The target is a glycosyltransferase from Staphylococcus coagulans.

Target sequence: MINAIFNPNMHVFINIGRYDYQKGHDKLIAAFEKVYLENPNVFLIMICPHGPLRSQTIQWVRESVARENIVILGGLTNPYALLKHCDAFVLSSNYEGLGLVVYESLAVGTDAITVNLKETTAYLDNQQAIVVDNNVEGIEQGMQLKISCTYKLNPFDFDVYDRKSVEEFESVFKS

Starting minibinder: MISKTKLAIEVFALLIDPKSEESKKDLKILKDLFFEKDGNNYKLKDEISDEAIEIAIKLIKKQAGDDDILI

Computed backbone of the complex, before any changes:
């Protein structure tokens, strides 16, 4: 159904995170603007349930040259239902605990672009995600790499664990 | 100024993540306002009337709240 909304050349990026400095939405929006100026067939979905930077984040989107291609959605009961319909999840955070959304994206089969945070990349080996420098230029480069479709990612190896271990791991992602 | 694409994304998000049983009636209306059958699949309608857009905005606000609907 989401393919009914976008043309087949549209690249749909998604971020999921509170309106918080931690999530680095300013870097995300700035990087997306740079991508949009080179290729207008891009779209950014931001799922932001709540947080202290709500007004500021909305203003960053409203002031963006790419604003017509950015949408902010409020909290969803199951944001991963939307995530699986997007082309890539983007993590732009200034810091994270585990950054579980990156792994949840991989679990539903959606490519991940993530800034290089020690805690988040701890379980990512051998090009399992597009890992970029934690700045606007790095995030832009990750999005451009996704658009080019000239890369191959190794699958995230849930099969290293037996089926019971994988099921337990996936249930932790739903928290 | 209201983007058809943004409204369609909001409708899609509500369709895949319904808030309540009562919302299902409103969700069917929203689906029919924006989408039409194309074989075994759906497609976004090429034209959506201004009246349909106004109805959709009211139903989206009812489901998602005024503060969560962005431009």
């Amino acid at each position: 159904m989401i393919n009914a909304i976008f043309n087949p050349n549209m690249h749909v990026f998604i971020n999921i995170g509170r309106y918080d400095y931690q999530k680095g939405h300013d870097k995300l929006i700035a990087a997306f603007e740079k991508v949009y100026l080179e290729n207008p067939n891009v779209f950014l979905i931001m799922i932001c349930p709540h947080g202290p930077l709500r007004s500021q984040t909305i203003q960053w989107v409203r002031e963006s040259v790419a604003r017509e291609n950015i949408v902010i959605l409020g909290g969803l009961t199951n944001p991963y239902a939307l995530l699986k319909h997007c082309d890539a999840f983007v993590l732009s955070s200034n810091y994270e605990g585990l950054g579980l959304v990156v792994y949840e994206s991989l679990a539903v089969g959606t490519d991940a672009i993530t800034v290089n945070l020690k805690e988040t990349t701890a379980y990512l080996d051998n090009q399992q995600a597009i890992v970029v420098d934690n700045n606007v230029e790095g995030i832009e480069q990750g999005m451009q790499l996704k658009i080019s479709c000239t890369y191959k990612l190794n699958p995230f190896d849930f099969d290293v664990y037996d089926r019971k271990s994988v099921e337990e791991f996936e249930s932790v992602f739903k928290s | 100024m209201i983007s058809k694409t943004k409204l369609a994304i909001e409708v899609f998000a509500l369709l895949i993540d319904p808030k309540s049983e009562e919302s299902k009636k409103d969700l069917k209306i929203l689906k029919d306002l924006f989408f039409e059958k194309d074989g075994n699949n759906y497609k976004l309608k090429d034209e959506i009337s201004d009246e349909a857009i106004e109805i959709a905005i009211k139903l989206i606000k009812k489901q998602a709240g005024d503060d969560d609907i962005l431009i």

Every structure and binding effect described here is computed, not measured.

What happens if the binder's Asp17 goes to Glu and Leu70 to Ile?

Result: Predicted binding is about unchanged, so the starting design remains the current lead. Asp17 hydrogen-bonds to the backbone of target Thr77 and Asn78, while the longer Glu bonds to Asn78 and reaches Ala81. Leu70 rests on target Ile58 and Ile72, but Ile only grazes Ile72. Gains and losses may offset each other.

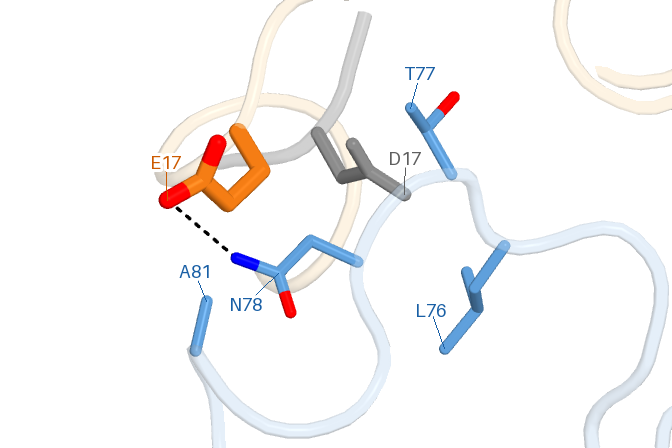
Asp17 to Glu beside target Thr77, Asn78 and Ala81, with the old side chain gray, the new one orange and target residues blue. Throughout, dashed lines are the polar contacts of just the one model drawn; the text follows the consensus of the predictions, so the two can differ.

What about swapping Thr5 to Ile in the binder's first helix?

Result: Predicted affinity stays about level, and the swap is set aside. Ile keeps the contact with target Phe43 and adds target Ile5, without evident benefit.

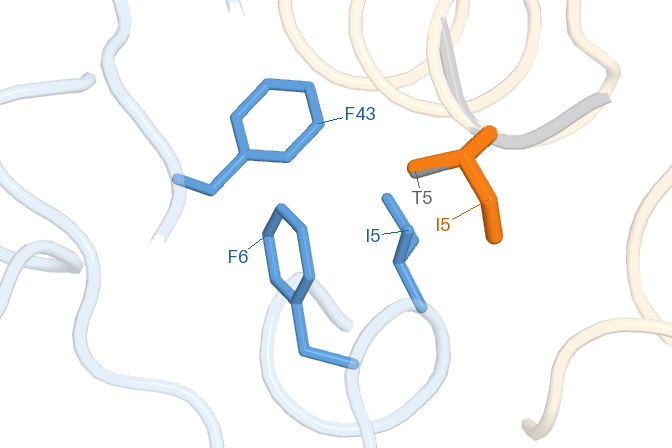
Thr5 to Ile, with target Ile5, Phe6 and Phe43.

How does Phe12 to Trp fare, further along that helix?

Result: The predicted effect is neutral, so Phe stays. Both side chains lie against target Met1, Ile2, Ile5, Leu82 and His85, suggesting that extra bulk fits but adds little.

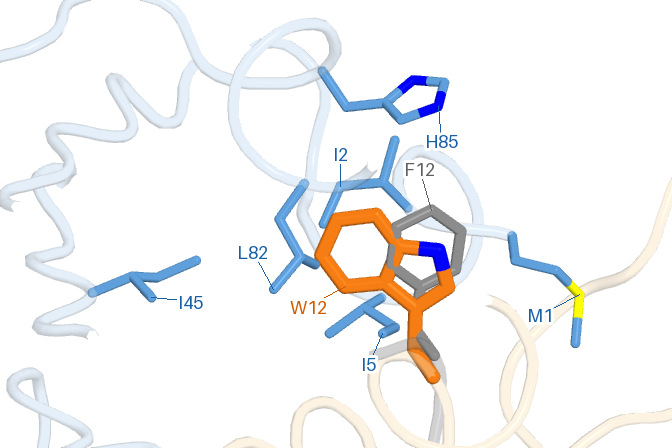
Phe12 to Trp among target Met1, Ile2, Ile5, Leu82 and His85.

What if Ile16 goes to Phe and Phe35 to Leu?

Result: This mutant is predicted to bind more weakly. In the current lead, Ile16 meets target Ala81 and Leu82, while Phe35, on the first strand, covers target Met1, Ala4 and Ile5. The mutant cannot be placed reliably, so its contacts offer no explanation.

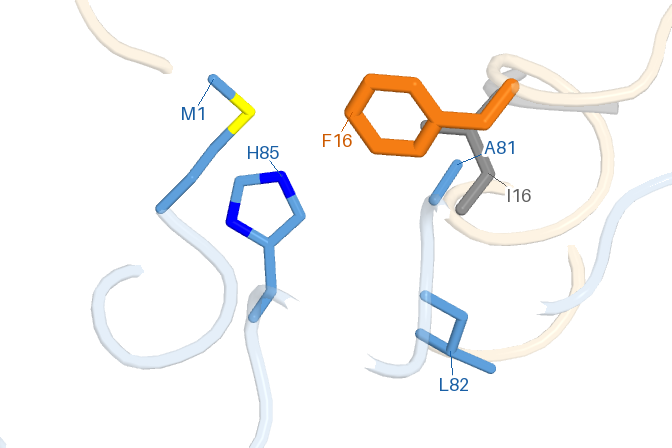
Ile16 to Phe near target Ala81, Leu82 and His85.

What comes of Ile9 to Asn with Asp68 to Glu?

Result: Predicted affinity decreases sharply. Ile9 nestles among target Ile5, Phe6, Phe43 and Val71, and Asp68, in the binder's tail, touches target Gly74. The mutant's position is uncertain. A polar amide in that greasy patch is a plausible cause, though neither swap is tested alone.

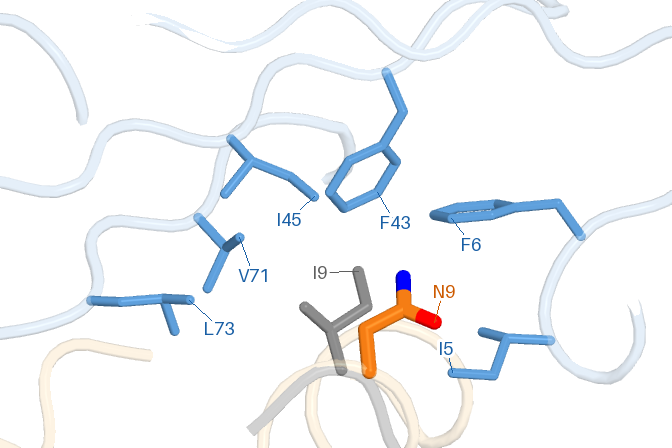
Ile9 to Asn, overlaid on the earlier pose, with target Ile5, Phe6, Phe43 and Val71.

How about Phe12 to Tyr with Ile69 to Val?

Result: Predicted binding is improved, and this mutant becomes the current lead. Tyr keeps the ring contacts except target Met1 and adds a hydrogen bond to target His85, which suits an aromatic ring with a polar tip. Val69 brushes target Ile72, where Ile had no lasting contact. The binder also shifts, bringing its Ile9 against target Ile45, and the credit cannot be pinned on one swap.

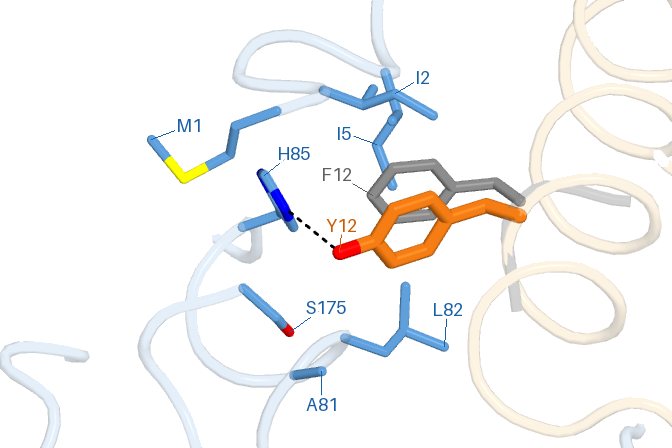
Phe12 to Tyr among target Ile2, Ile5, Leu82 and His85.

What do Lys6 to His and Asn41 to Arg do?

Result: The predicted effect is negative. Lys6 hydrogen-bonds to the backbone of target Arg67 and Ile70, whereas the shorter His keeps only the Ile70 bond. On the second strand, Arg41 gives up Asn's contact with target Asn3. Binder Tyr12 also loses target His85, and any of these losses could matter.

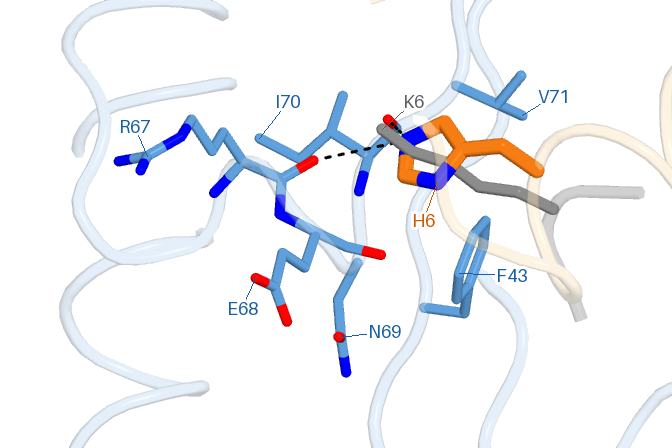
Lys6 to His beside target Arg67, Glu68, Ile70 and Val71.

What follows from Asn40 to Arg and Leu44 to Asp?

Result: The mutant is expected to be a weaker binder. Leu44 shares a backbone hydrogen bond with target Ala4 and leans on target Ile5. Asp does neither, perhaps because its charge suits that nonpolar spot poorly. Arg40 loses only a faint touch on target Met1.

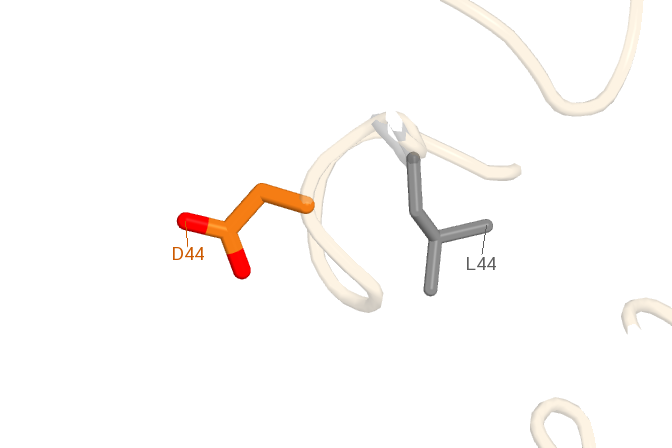
Leu44 to Asp, with the old binder overlaid on the new pose.

And Lys43 to Arg together with Asp67 to His?

Result: Predicted binding is reduced. Position 43 is marginal to the interface with either side chain. Asp67's backbone hydrogen bond to target Arg54 disappears with His, as does a backbone bond between binder Tyr42 and target Met1, which may loosen both tail and strand.

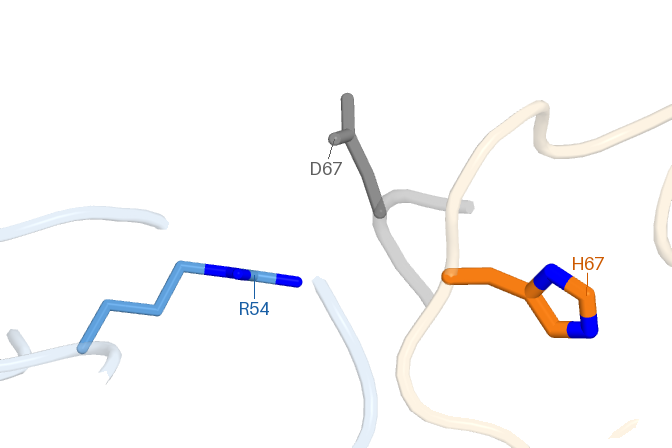
Asp67 to His, with target Arg54.

What happens with Lys4 to Phe and Glu10 to Ile?

Result: This mutant is predicted to bind more tightly and takes over as the current lead. Position 4 makes no stable target contact either way. Glu10 touches target Val71 and Leu73; Ile touches only Val71 but removes a charge from beside this hydrophobic strand. The tail also engages, with Asp68 bonding backbone to backbone with target Gly74 and binder Leu70 settling on target Ile58 and Ile72. Either swap could be responsible.

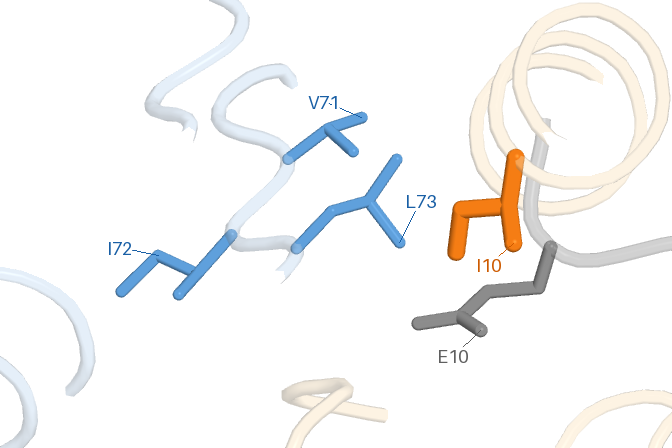
Glu10 to Ile beside target Val71, Ile72 and Leu73.

How does Lys6 to Arg with Ile10 to Met turn out?

Result: Predicted binding is greatly reduced. Arg keeps the bond to target Ile70's backbone but loses the one to Arg67. Met adds target Leu73 to the Val71 contact, and binder Asp68 gains a salt bridge to target Arg54. However, binder Ile9 leaves target Val71, and binder Leu70 leaves target Ile58 and Ile72, losses that apparently outweigh the gains.

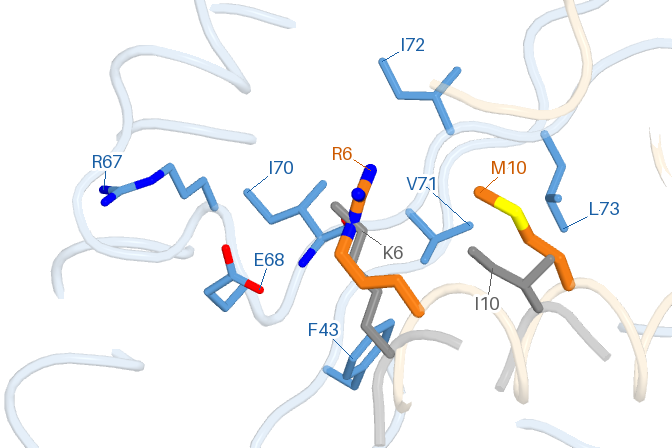
Lys6 to Arg and Ile10 to Met, with target Arg67, Ile70, Val71 and Leu73.

What does Ala8 to Ser do on its own?

Result: Predicted affinity decreases. Both residues touch target Phe6, so the contacts do not explain it. Ser is more polar and less helix-friendly, and either property might count.

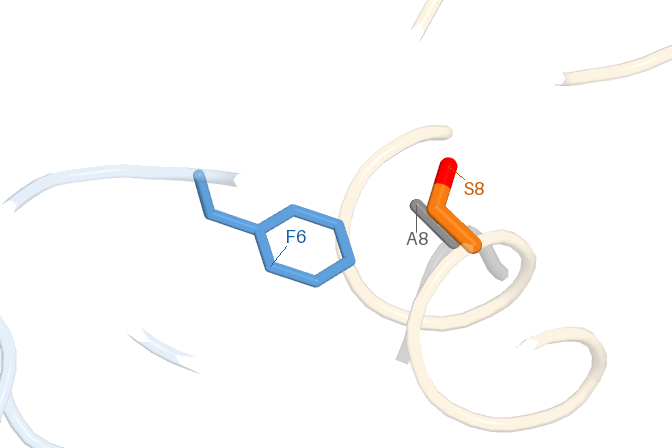
Ala8 to Ser beside target Phe6.

What do Ile16 to Ser and Asp17 to Thr do at the end of the first helix?

Result: The mutant is expected to be a much weaker binder. Ile16 sits against target Ala81 and His85, whereas the small, polar Ser only grazes the target loop from Leu76 to Asn78. Thr17 stays beside that loop but lacks Asp's hydrogen bonds to the Thr77 and Asn78 backbone. The helix end seems to lose both a hydrophobic and a polar anchor.

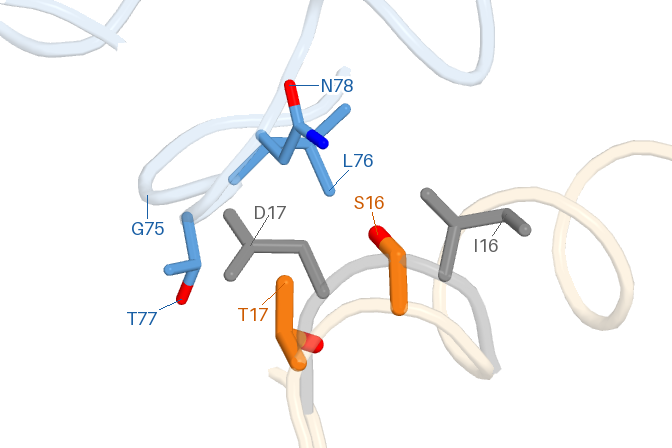
Ile16 to Ser and Asp17 to Thr by target Leu76, Thr77 and Asn78, with the old binder overlaid on the new pose.

What about Ala8 to Pro with Tyr42 to Ile?

Result: The predicted effect is strongly negative. Pro still meets target Phe6, and position 42 still skims target Ile5. Nearby, binder Thr5 loses target Phe43, and binder Ile9 loses target Ile45 and Val71. That pattern fits proline distorting the first helix, although Ile42 may contribute.

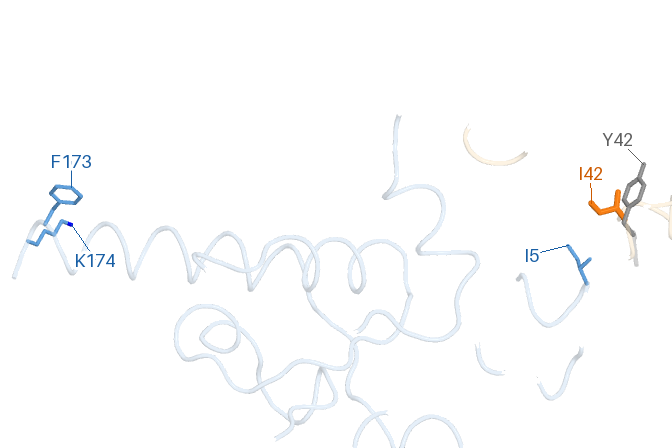
Tyr42 to Ile near target Ile5, Phe173 and Lys174.

What if Pro18, in the loop after the first helix, goes to Asn?

Result: Predicted affinity increases, making this the current lead. Pro lightly touches target Thr77, and Asn has no persistent contact, so the interface gives no clear reason. A more flexible loop may help its neighbors settle.

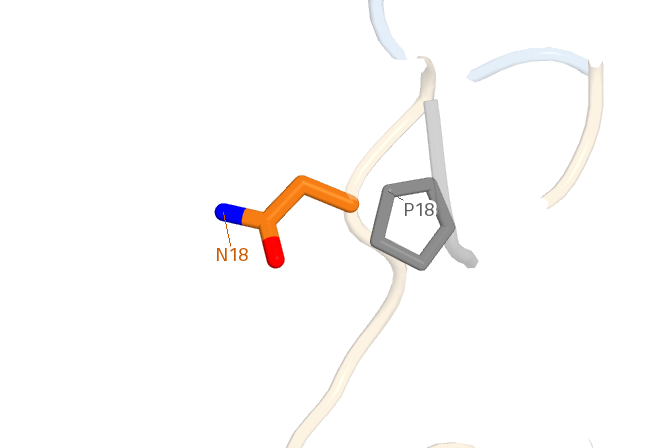
Pro18 to Asn in the binder's loop.

How do Ala64 to Ser and Ile71 to Val fare?

Result: The mutant is predicted to bind far more weakly. Ser loses the light contact that Ala64, in the third helix, makes with target Leu73 and Gly74. Position 71 has no stable contact either way. Elsewhere, binder Leu44 loses a backbone bond to target Ile5, and binder Ser3 and Thr5 slip from target Glu68 and Phe6. The local contacts hardly explain so large an effect.

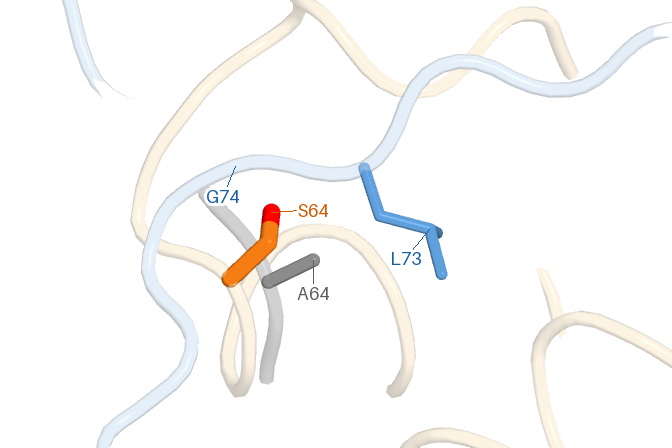
Ala64 to Ser beside target Leu73 and Gly74.

The best design carries Lys4 to Phe, Glu10 to Ile, Phe12 to Tyr, Pro18 to Asn and Ile69 to Val. It is predicted to bind far more tightly than the start, with a confidently modelled interface.

Final sequence: MISFTKLAIIVYALLIDNKSEESKKDLKILKDLFFEKDGNNYKLKDEISDEAIEIAIKLIKKQAGDDDVLI

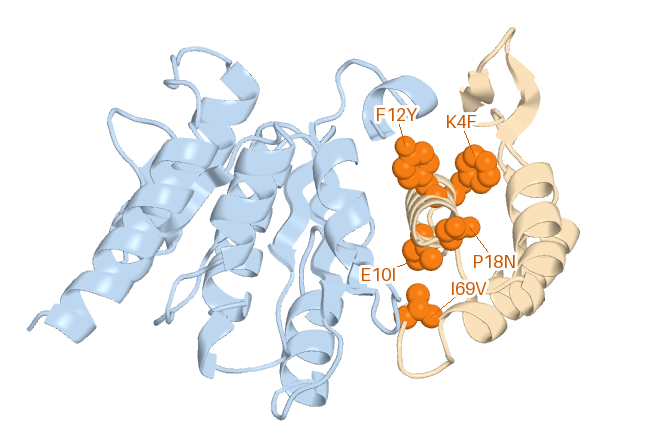
The final complex, with the target pale blue, the binder pale orange and the changed side chains as orange spheres.

The predictions favor a first helix with a hydrophobic face: Ala8 against target Phe6; Ile9 among target Phe6, Phe43, Ile45 and Val71; Ile10 on target Val71; and Ile16 against target Ala81, Leu82 and His85. Position 12 suits an aromatic ring, with Tyr also bonding to target His85. At the helix ends, Lys6 and Asp17 supply hydrogen bonds to the target's backbone.

On the flanks, the predictions favor nonpolar Phe35 and Leu44 by target Ile5 and Phe6, and a tail held by backbone bonds, with Leu70 against target Ile58 and Ile72. They argue against polar residues at binder positions 8, 9, 16 and 44, proline within the first helix, and replacing Lys6 or the Ala64 and Ile71 pair, though most of these warnings rest on paired swaps.